Scientist: A histidine sits on a strand at this site, among aliphatic side chains and acidic loops. The target is an MBL fold metallo-hydrolase from Streptomyces: REVEDGDILDFGGGAVVIAVPGHTEGSIALHLPEPAVLFTGDAVANVGRTMLGVFNTDRARAIESLHRLAKLEVETAVFGHGDPIGRGATAALQAAAAATM

The starting binder is a nanobody, numbered sequentially along its chain: QVQLVESGGGLVQAGGSLRLSCAASGRNFRLPTSAWFRQAPGKEREFVAAVKRRGRTNYADSVKGRFTISRDNAKNTVFLQMNSLKPEDTAVYYCAALRLLLKNFPEDDFDYWGQGTQVTVSS

Predicted starting complex, target first:
């Protein structure tokens, strides 16, 4: 089943699909506004610190995707690589986006 | 699909008050953020106020202390109480809503818009 940017999936009170190209062309994140949760996939990693995901096919697009995610208000983030953040995930995403300039 | 319908606009003298309502209809949507924007003749549409589902509010500096945004989640309705109205508040007022929970309120990111309701404040 293919999903597109902006689709709403029926779980977690409504999971909004966000396209986050850069790691792969078809990379997606899932935003659950009700519990303030974000699943970043490989667009963002949290190994020691929150950072742009690695092994990107297009780094410029990956940076744009990270900046898009940093607009979100989230408490909890779960990453493709690294430990989840239980609280304050927005600040971590904003710091990661700032580090890319 | 979500539809937003504004009501409560009209003509009022400066110093007066109006209360706008925005009713949302649609299945299984919970709108994490609802907002009011306004557009005066010859000007770009501007942010007025936003309210998040859990009640946190934000206001444009030009309306702070005079306008109050609130929401009734059970009725999927958002309100804008406008007090101490000035002629410069004259505009078409639009209700808008987001599917995402964003930190800020950029106009271009809002998913749903109402048709607008005219507010005219005479001097």
């Amino acid at each position: 089943r293919e999903v597109e940017d902006g689709d709403i999936l029926d779980f977690g009170g409504g999971a909004v699909v966000i396209a986050v190209p850069g790691h792969t062309e078809g990379s997606i994140a899932l935003h659950l506004p009700e519990p303030a949760v974000l699943f970043t996939g490989d667009a963002v990693a949290n190994v020691g610190r929150t950072m742009l995901g690695v092994f990107n096919t297009d780094r410029a697009r990956a940076i744009e995707s990270l900046h898009r995610l940093a607009k979100l208000e989230v408490e909890t983030a779960v990453f493709g690589h690294g430990d989840p953040i239980g609280r304050g995930a927005t600040a971590a995403l904003q710091a990661a986006a700032a580090a890319t300039m | 699909q979500v539809q937003l319908v504004e009501s409560g606009g009209g003509l009022v003298q400066a110093g007066g008050s109006l209360r706008l309502s925005c009713a949302a209809s649609g299945r299984n949507f919970r709108l994490p953020t609802s907002a009011w924007f306004r557009q005066a003749p010859g000007k770009e549409r501007e942010f007025v106020a936003a309210v998040k589902r859990r009640g946190r509010t934000n206001y444009a500096d030009s309306v702070k202390g005079r306008f109050t945004i609130s929401r009734d989640n059970a009725k999927n309705t958002v309100f804008l109480q406008m007090n101490s109205l000035k002629p410069e508040d004259t505009a078409v007022y639009y209700c808008a809503a987001l599917r995402l929970l964003l930190k800020n309120f950029p106009e271009d990111d809002f998913d749903y818009w109402g048709q607008g309701t005219q507010v005219t404040v005479s001097s």

Colleague: All structures and outcomes here are computed, and none has been confirmed by experiment. Each candidate is compared with the template, the best design so far. Changed residues belong to the binder, and the partners they touch belong to the target.

Scientist: In CDR3, Lys103 makes a backbone hydrogen bond with Lys71 and rests against Thr90. What is the predicted verdict on Lys103→Leu?

Colleague: Very favourable; binding goes up sharply. Leucine keeps that bond and the Thr90 contact while nestling against Lys71, Leu72 and Glu73. Its branched, nonpolar side chain probably covers this surface better in the present setting. This becomes the template.

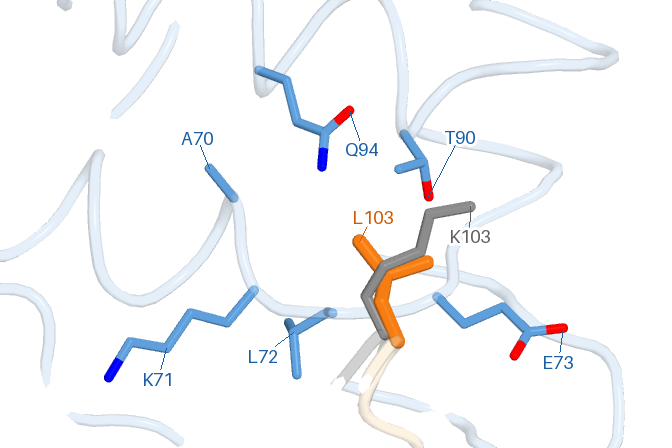
Lys103→Leu beside target Lys71, Leu72, Glu73 and Thr90, with the old side chain gray, the new one orange and target residues blue. These views use one predicted model apiece and draw its polar contacts as dashes; the discussion ignores those that don't recur across predictions.

Scientist: Asn28 in CDR1 touches Ile8. Leu101 in CDR3 touches Pro33 and Glu73, bonding backbone to backbone with the latter. With Asn28→Asp and Leu101→Thr, is the modelled complex more or less stable?

Colleague: Far less stable. No reliable binding arrangement emerges, so contacts cannot tell us which change is responsible.

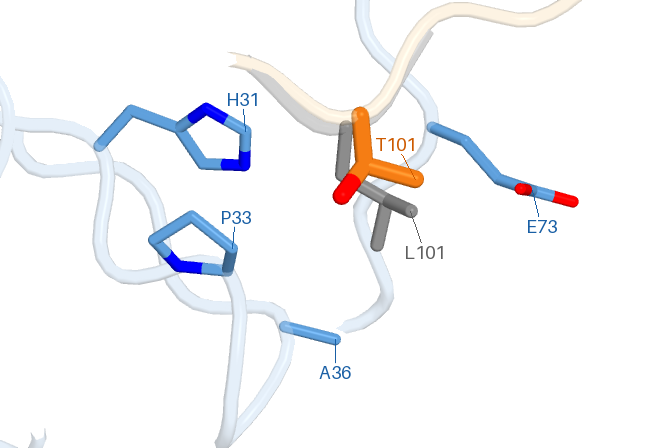
Leu101→Thr near target His31, Pro33, Ala36 and Glu73.

Scientist: Phe29 in CDR1 has no lasting contact in this template, while Leu103 lies against Lys71, Leu72, Glu73 and Thr90. Would Phe29→Ser with Leu103→Lys lose grip?

Colleague: Yes, its predicted grip loosens greatly. Ser29 also stays clear, and Lys103 retains only the backbone bond to Lys71. Losing leucine's packing is a plausible cause, though the serine may contribute.

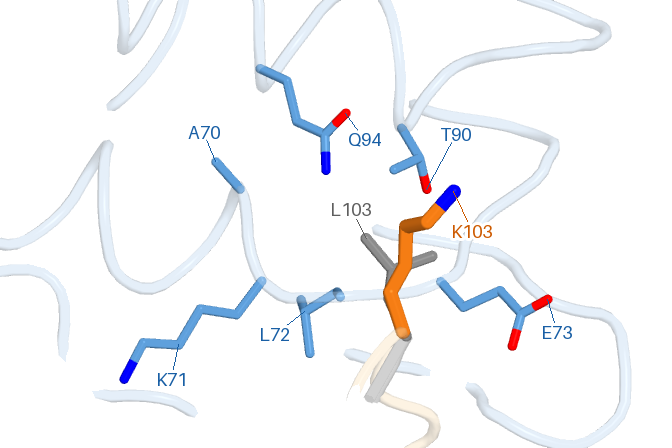
Leu103→Lys near target Lys71, Leu72, Glu73 and Thr90.

Scientist: Before I order Leu101→Thr alone, replacing the leucine against Pro33 and Glu73, does it hurt binding?

Colleague: Yes, predicted binding suffers. Threonine keeps its backbone bond and packing with Glu73 but misses Pro33, and binder Leu103 loses Leu72. In this template, the shorter side chain seems to leave the loop less well seated.

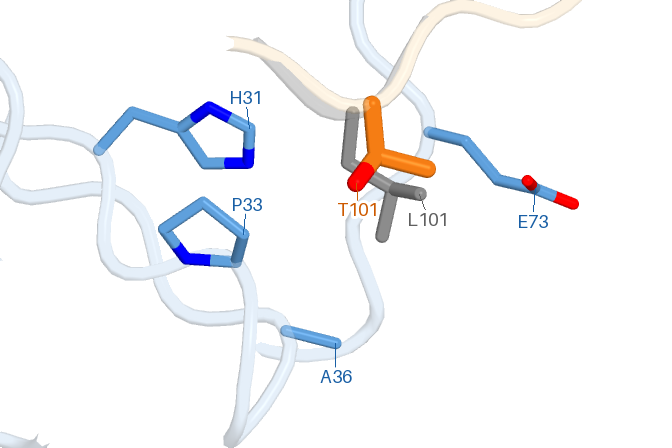
Leu101→Thr beside target Pro33 and Glu73.

Scientist: Leu103 has its backbone bond to Lys71 and its packing from there to Glu73, plus Thr90. What is your verdict on Leu103→Pro?

Colleague: Very unfavourable; predicted binding drops steeply, with no dependable placement. Proline lacks a backbone amide hydrogen and constrains the loop, so it probably disrupts the pairing with Lys71.

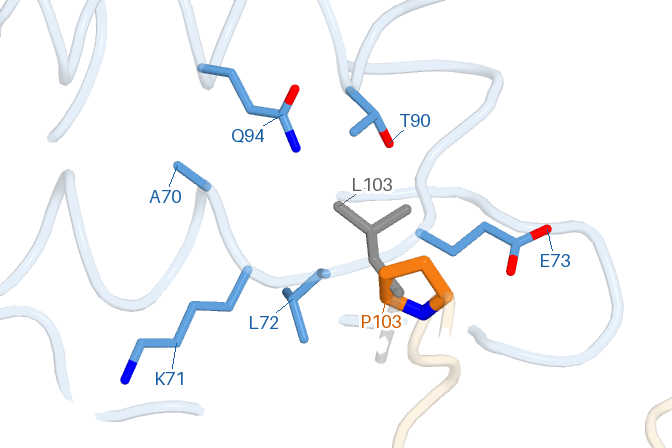
Leu103→Pro near target Lys71, Leu72 and Glu73.

Scientist: Pro32 in CDR1 touches the target's Pro33. If Pro32→Ala goes in with Leu103→Lys, replacing that same leucine, how does stability move?

Colleague: The complex is predicted to be more stable. Ala32 still touches Pro33, and Lys103 holds Lys71's backbone and Thr90. Binder Lys52, Arg54 and Leu101 gain packing against Glu73, Ala36 and His31 respectively, although Arg99 and Leu102 lose some. This new template is simply the starting sequence plus Ala32, so alanine earns the credit, perhaps by letting CDR1 relax.

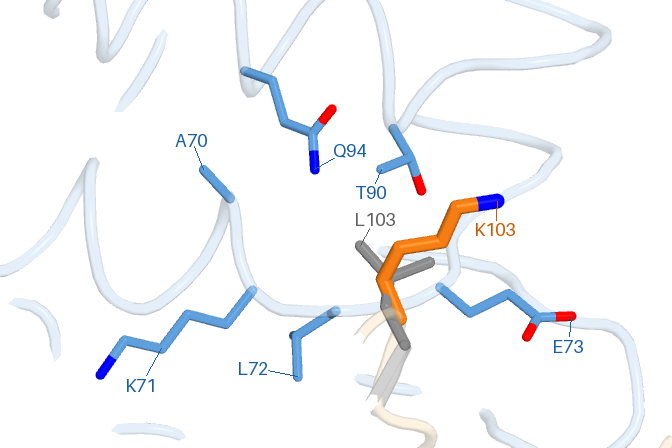
Leu103→Lys beside target Lys71 and Thr90.

Scientist: Now Phe29 grazes Ile8, and Leu101 meets His31, Pro33 and Ala36 while bonding to Glu73's backbone. Would Phe29→Ser with Leu101→Thr loosen the grip?

Colleague: No, the modelled grip tightens, and both changes enter the template. Ser29 has no lasting contact, and Thr101 keeps only the backbone bond. Binder Asn28 gains Ile8, and Lys103 gains Glu73. Those gains hardly explain the result, and neither change can be credited alone. Both appeared in losing candidates earlier, so context evidently matters.

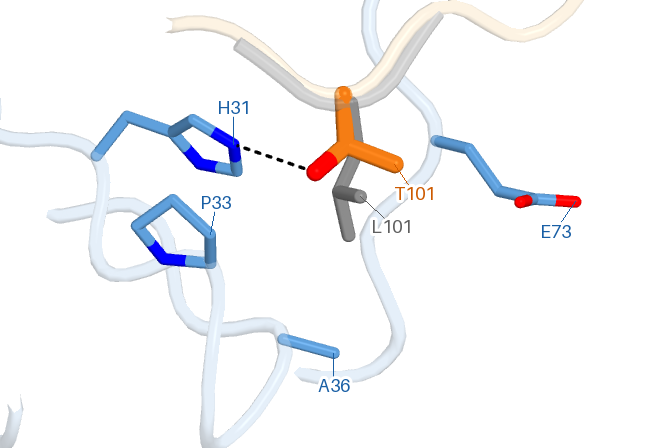
Leu101→Thr near target His31, Pro33, Ala36 and Glu73.

Scientist: Asn28 touches Ile8, Arg30 in CDR1 hydrogen-bonds to Gly13's backbone, and Arg53 in CDR2 forms a salt bridge with Glu34. Does ordering Asn28→Met, Arg30→Ser and Arg53→His hurt binding?

Colleague: Yes, badly, in the prediction. Met28 drifts free, Ser30 just brushes Ile8, and His53 lies against Pro33 and Glu34 without a salt bridge. Removing two arginines from an acidic surface probably outweighs some added CDR3 contacts.

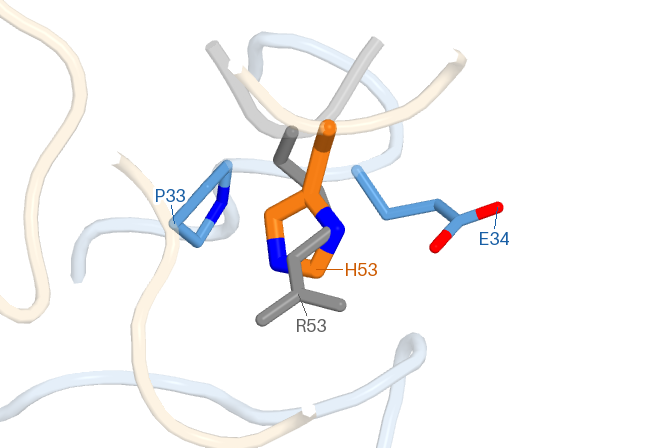
Arg53→His beside target Pro33 and Glu34.

Scientist: Arg56 in CDR2 has a salt bridge to Glu73, and Thr101 bonds to that residue's backbone. How do you judge Arg56→Ser with Thr101→Leu?

Colleague: Neutral; predicted binding is about flat, so the template stays. Ser56 lets go, while Leu101 keeps the bond and packs against His31, Pro33, Ala36 and Glu73. The effects may cancel, or both may be small.

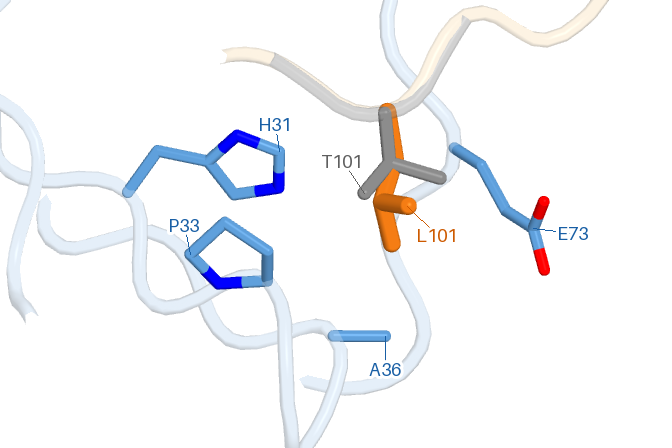
Thr101→Leu beside target His31, Pro33, Ala36 and Glu73.

Scientist: Arg53 pairs with Glu34, Thr101 bonds to Glu73, and Leu102 in CDR3 skims Lys71 and Glu73. Do Arg53→Lys, Thr101→Asn and Leu102→Glu give a more or less stable complex?

Colleague: Far less stable, as modelled. Lys53 leaves Glu34 for Gly13's backbone, Asn101 adds a hydrogen bond to Glu73's backbone, and Glu102 makes only glancing contact. Binder Arg30 gains Asp10, but the lost Glu34 bridge and a new acid near Glu73 may cost more.

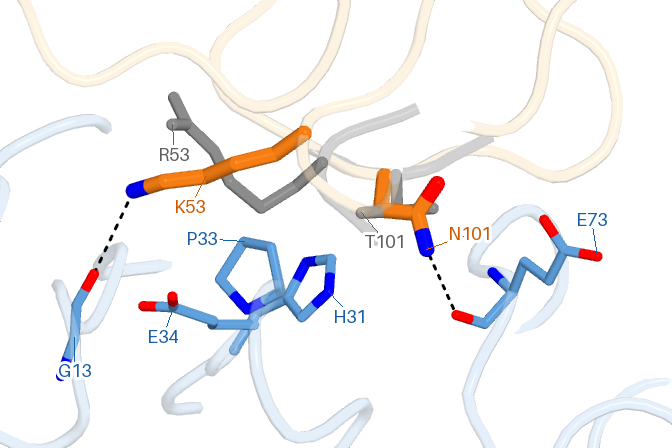
Thr101→Asn and Arg53→Lys near target Gly13, Glu34 and Glu73.

Scientist: Arg30 bonds to Gly13's backbone. Would the Arg30→Pro variant lose grip?

Colleague: Yes, its predicted grip is much looser. Pro30 makes no lasting contact, binder Asn28 slips off Ile8, and Lys52 and Lys103 lose packing against Glu73. Arginine's long, hydrogen-bonding side chain probably anchors CDR1, and proline may also distort the loop.

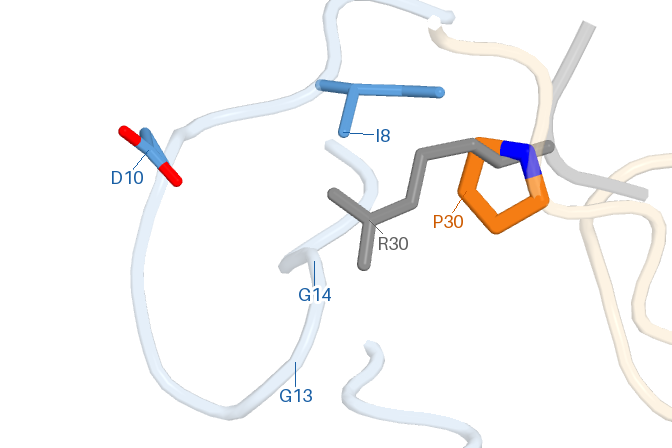
Arg30→Pro near target Ile8, Asp10, Gly13 and Gly14.

Scientist: Suppose I order Arg30→Ile with Leu102→Trp, replacing the Gly13 partner and the leucine that skims Lys71 and Glu73. Does binding suffer?

Colleague: Yes, the predicted loss is large, and the binder finds no convincing position. Isoleucine cannot offer arginine's hydrogen bond, and tryptophan may be too bulky, but their effects cannot be separated.

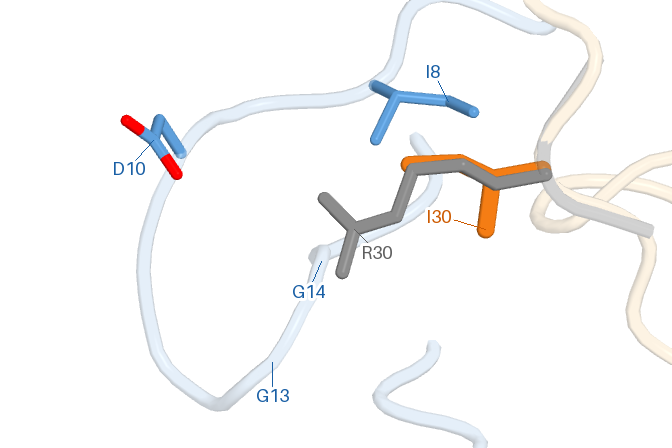
Arg30→Ile, laid onto the template's pose, near target Asp10 and Gly13.

Scientist: Ala32 touches Pro33, and Arg53 pairs with Glu34. What verdict do Ala32→Leu and Arg53→Gly get?

Colleague: Strongly unfavourable; computed binding falls, leaving no trustworthy structure. Glycine cannot form the salt bridge, and leucine may crowd Pro33.

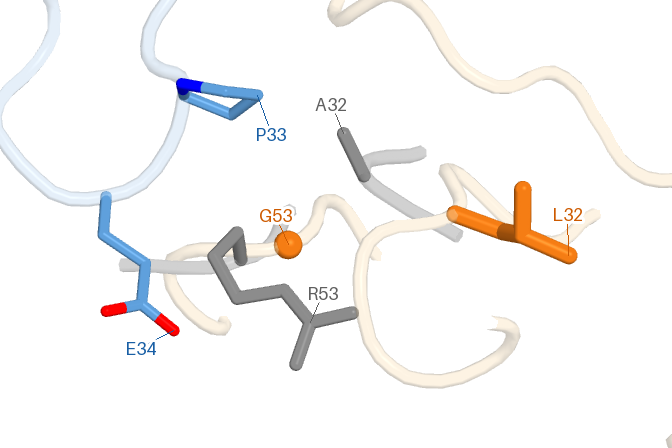
Arg53→Gly and Ala32→Leu near target Pro33 and Glu34.

Scientist: Arg30 holds Gly13, Ala32 meets Pro33, and Lys103 bonds to Lys71's backbone while touching Glu73 and Thr90. What happens to stability with Arg30→Leu, Ala32→Pro and Lys103→Gly?

Colleague: The predicted complex is much less stable, and its arrangement is uncertain. This undoes the helpful alanine and removes two contacting basic side chains, any of which could matter.

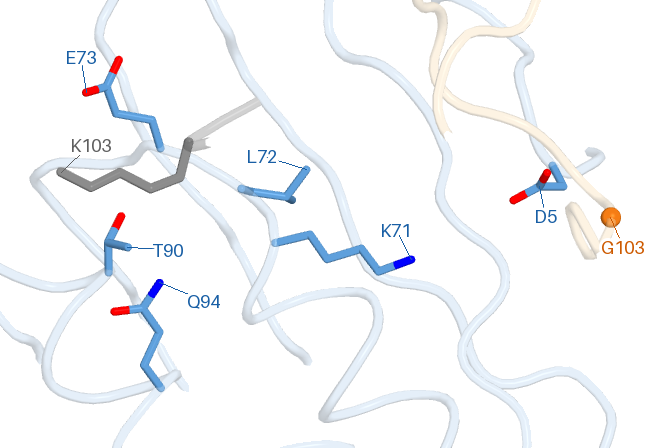
Lys103→Gly, laid onto the template's pose, near target Lys71, Glu73 and Thr90.

Scientist: Leu100 in CDR3 sits among Val16, Ile18, His31 and Leu72, and Lys103 lies along Lys71, Glu73 and Thr90. Would Leu100→Arg with Lys103→His weaken the grip?

Colleague: Yes, severely, according to the prediction, and no clear binding mode survives. I suspect the charge forced into a largely hydrophobic pocket, although His103 could share the blame.

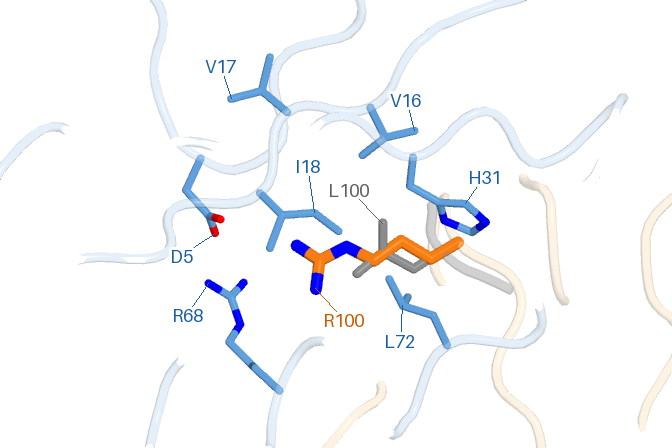
Leu100→Arg near target Val16, Ile18, His31 and Leu72.

Scientist: Lys52 in CDR2 forms a salt bridge with Glu73, which Leu102 skims along with Lys71. Before Lys52→His and Leu102→Lys go on the order sheet, do they hurt?

Colleague: Yes, predicted binding suffers heavily, with no settled placement. Histidine is shorter and mostly uncharged, so it probably cannot sustain the bridge. Lys102 might also repel the target's Lys71.

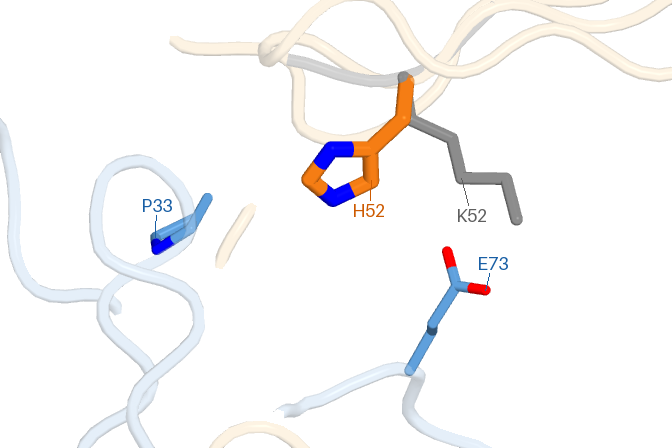
Lys52→His, laid onto the template's pose, near target Pro33 and Glu73.

Scientist: Asn28 touches Ile8, and Arg56 pairs with Glu73. Arg99 in CDR3 bonds to Gly6's backbone and lies across Ile8 and Val16. Your verdict on Asn28→Asp, Arg56→Ser and Arg99→Tyr?

Colleague: Favourable; predicted binding goes up, and all three join the template. Asp28 keeps Ile8, Ser56 grazes Glu73, and Tyr99 covers Ile8 and Val16 without the Gly6 bond. Binder Arg30 gains a salt bridge to Asp10, while Arg54 loses a bond to Pro35's backbone. An aromatic ring plausibly suits those nonpolar strand residues, but its effect is not isolated.

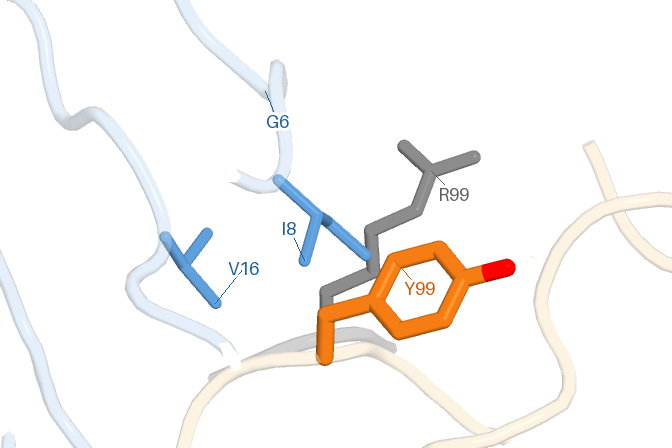
Arg99→Tyr beside target Gly6, Ile8 and Val16.

Scientist: Arg30 now pairs with Asp10, while Arg54 in CDR2 bonds to Glu34's backbone and touches Ala36. Is the complex more or less stable with Arg30→Val and Arg54→Ile?

Colleague: Less stable, in the model. Val30 makes no lasting contact, Ile54 only brushes Pro33 and Glu34, and binder Arg27 replaces Asp28 against Ile8. Short nonpolar side chains probably cannot make up for the lost polar links.

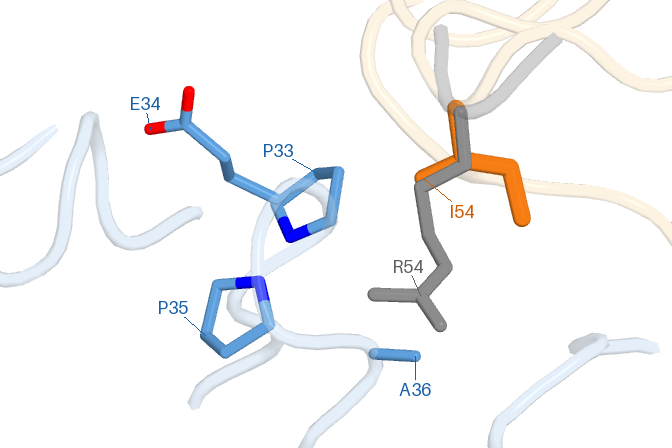
Arg54→Ile near target Pro33, Glu34, Pro35 and Ala36.

Scientist: Lys52 and Arg53 form salt bridges with Glu73 and Glu34 respectively. Would Lys52→Asp with Arg53→Ser lose grip?

Colleague: Yes, the expected grip loosens greatly. Asp52 stays clear, Ser53 grazes Pro33, and binder Lys103 also loses its salt bridge to Glu73. CDR2 probably needs positive charge facing these glutamates.

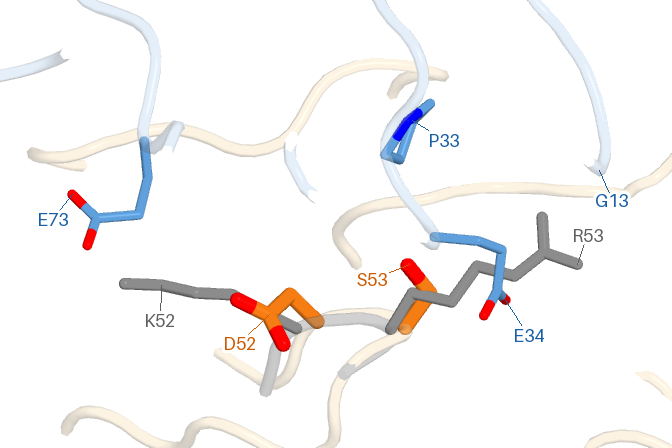
Arg53→Ser and Lys52→Asp near target Pro33, Glu34 and Glu73.

Scientist: Which design comes out best overall?

Colleague: The one carrying Asn28→Asp, Phe29→Ser, Pro32→Ala, Arg56→Ser, Arg99→Tyr and Leu101→Thr. It is predicted to bind far better than the start, with a confidently modelled interface: QVQLVESGGGLVQAGGSLRLSCAASGRDSRLATSAWFRQAPGKEREFVAAVKRRGSTNYADSVKGRFTISRDNAKNTVFLQMNSLKPEDTAVYYCAALYLTLKNFPEDDFDYWGQGTQVTVSS

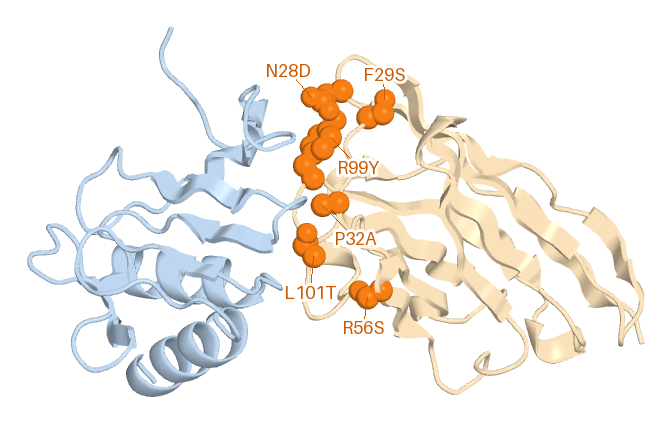
The final complex, with the target pale blue, the binder pale orange and side chains that differ from the start as orange spheres.

Scientist: So what does this target want from a binder?

Colleague: The predictions favor a nonpolar centre ringed by positive charge. Binder Leu100 fills the pocket formed by Val16, Ile18, His31 and Leu72, with Tyr99 over Ile8 and Val16. Positions 101 and 103 pair with the backbone of Glu73 and Lys71. Leucine can serve at either, depending on context, though the best design has Thr101 hydrogen-bonding to His31 and Lys103 forming a salt bridge with Glu73.

Around that centre, they favor binder Arg30 facing Asp10, Lys52 facing Glu73, and Arg53 and Arg54 at Glu34, while Asp109 pairs with the target's Lys71. Small alanine suits position 32, and Arg56 appears dispensable. Avoid proline at 30 or 103. On evidence mostly from combined changes, also avoid charge at 100 or 102, bulk at 32, and replacing the basic residues at 30, 52, 53 and 54.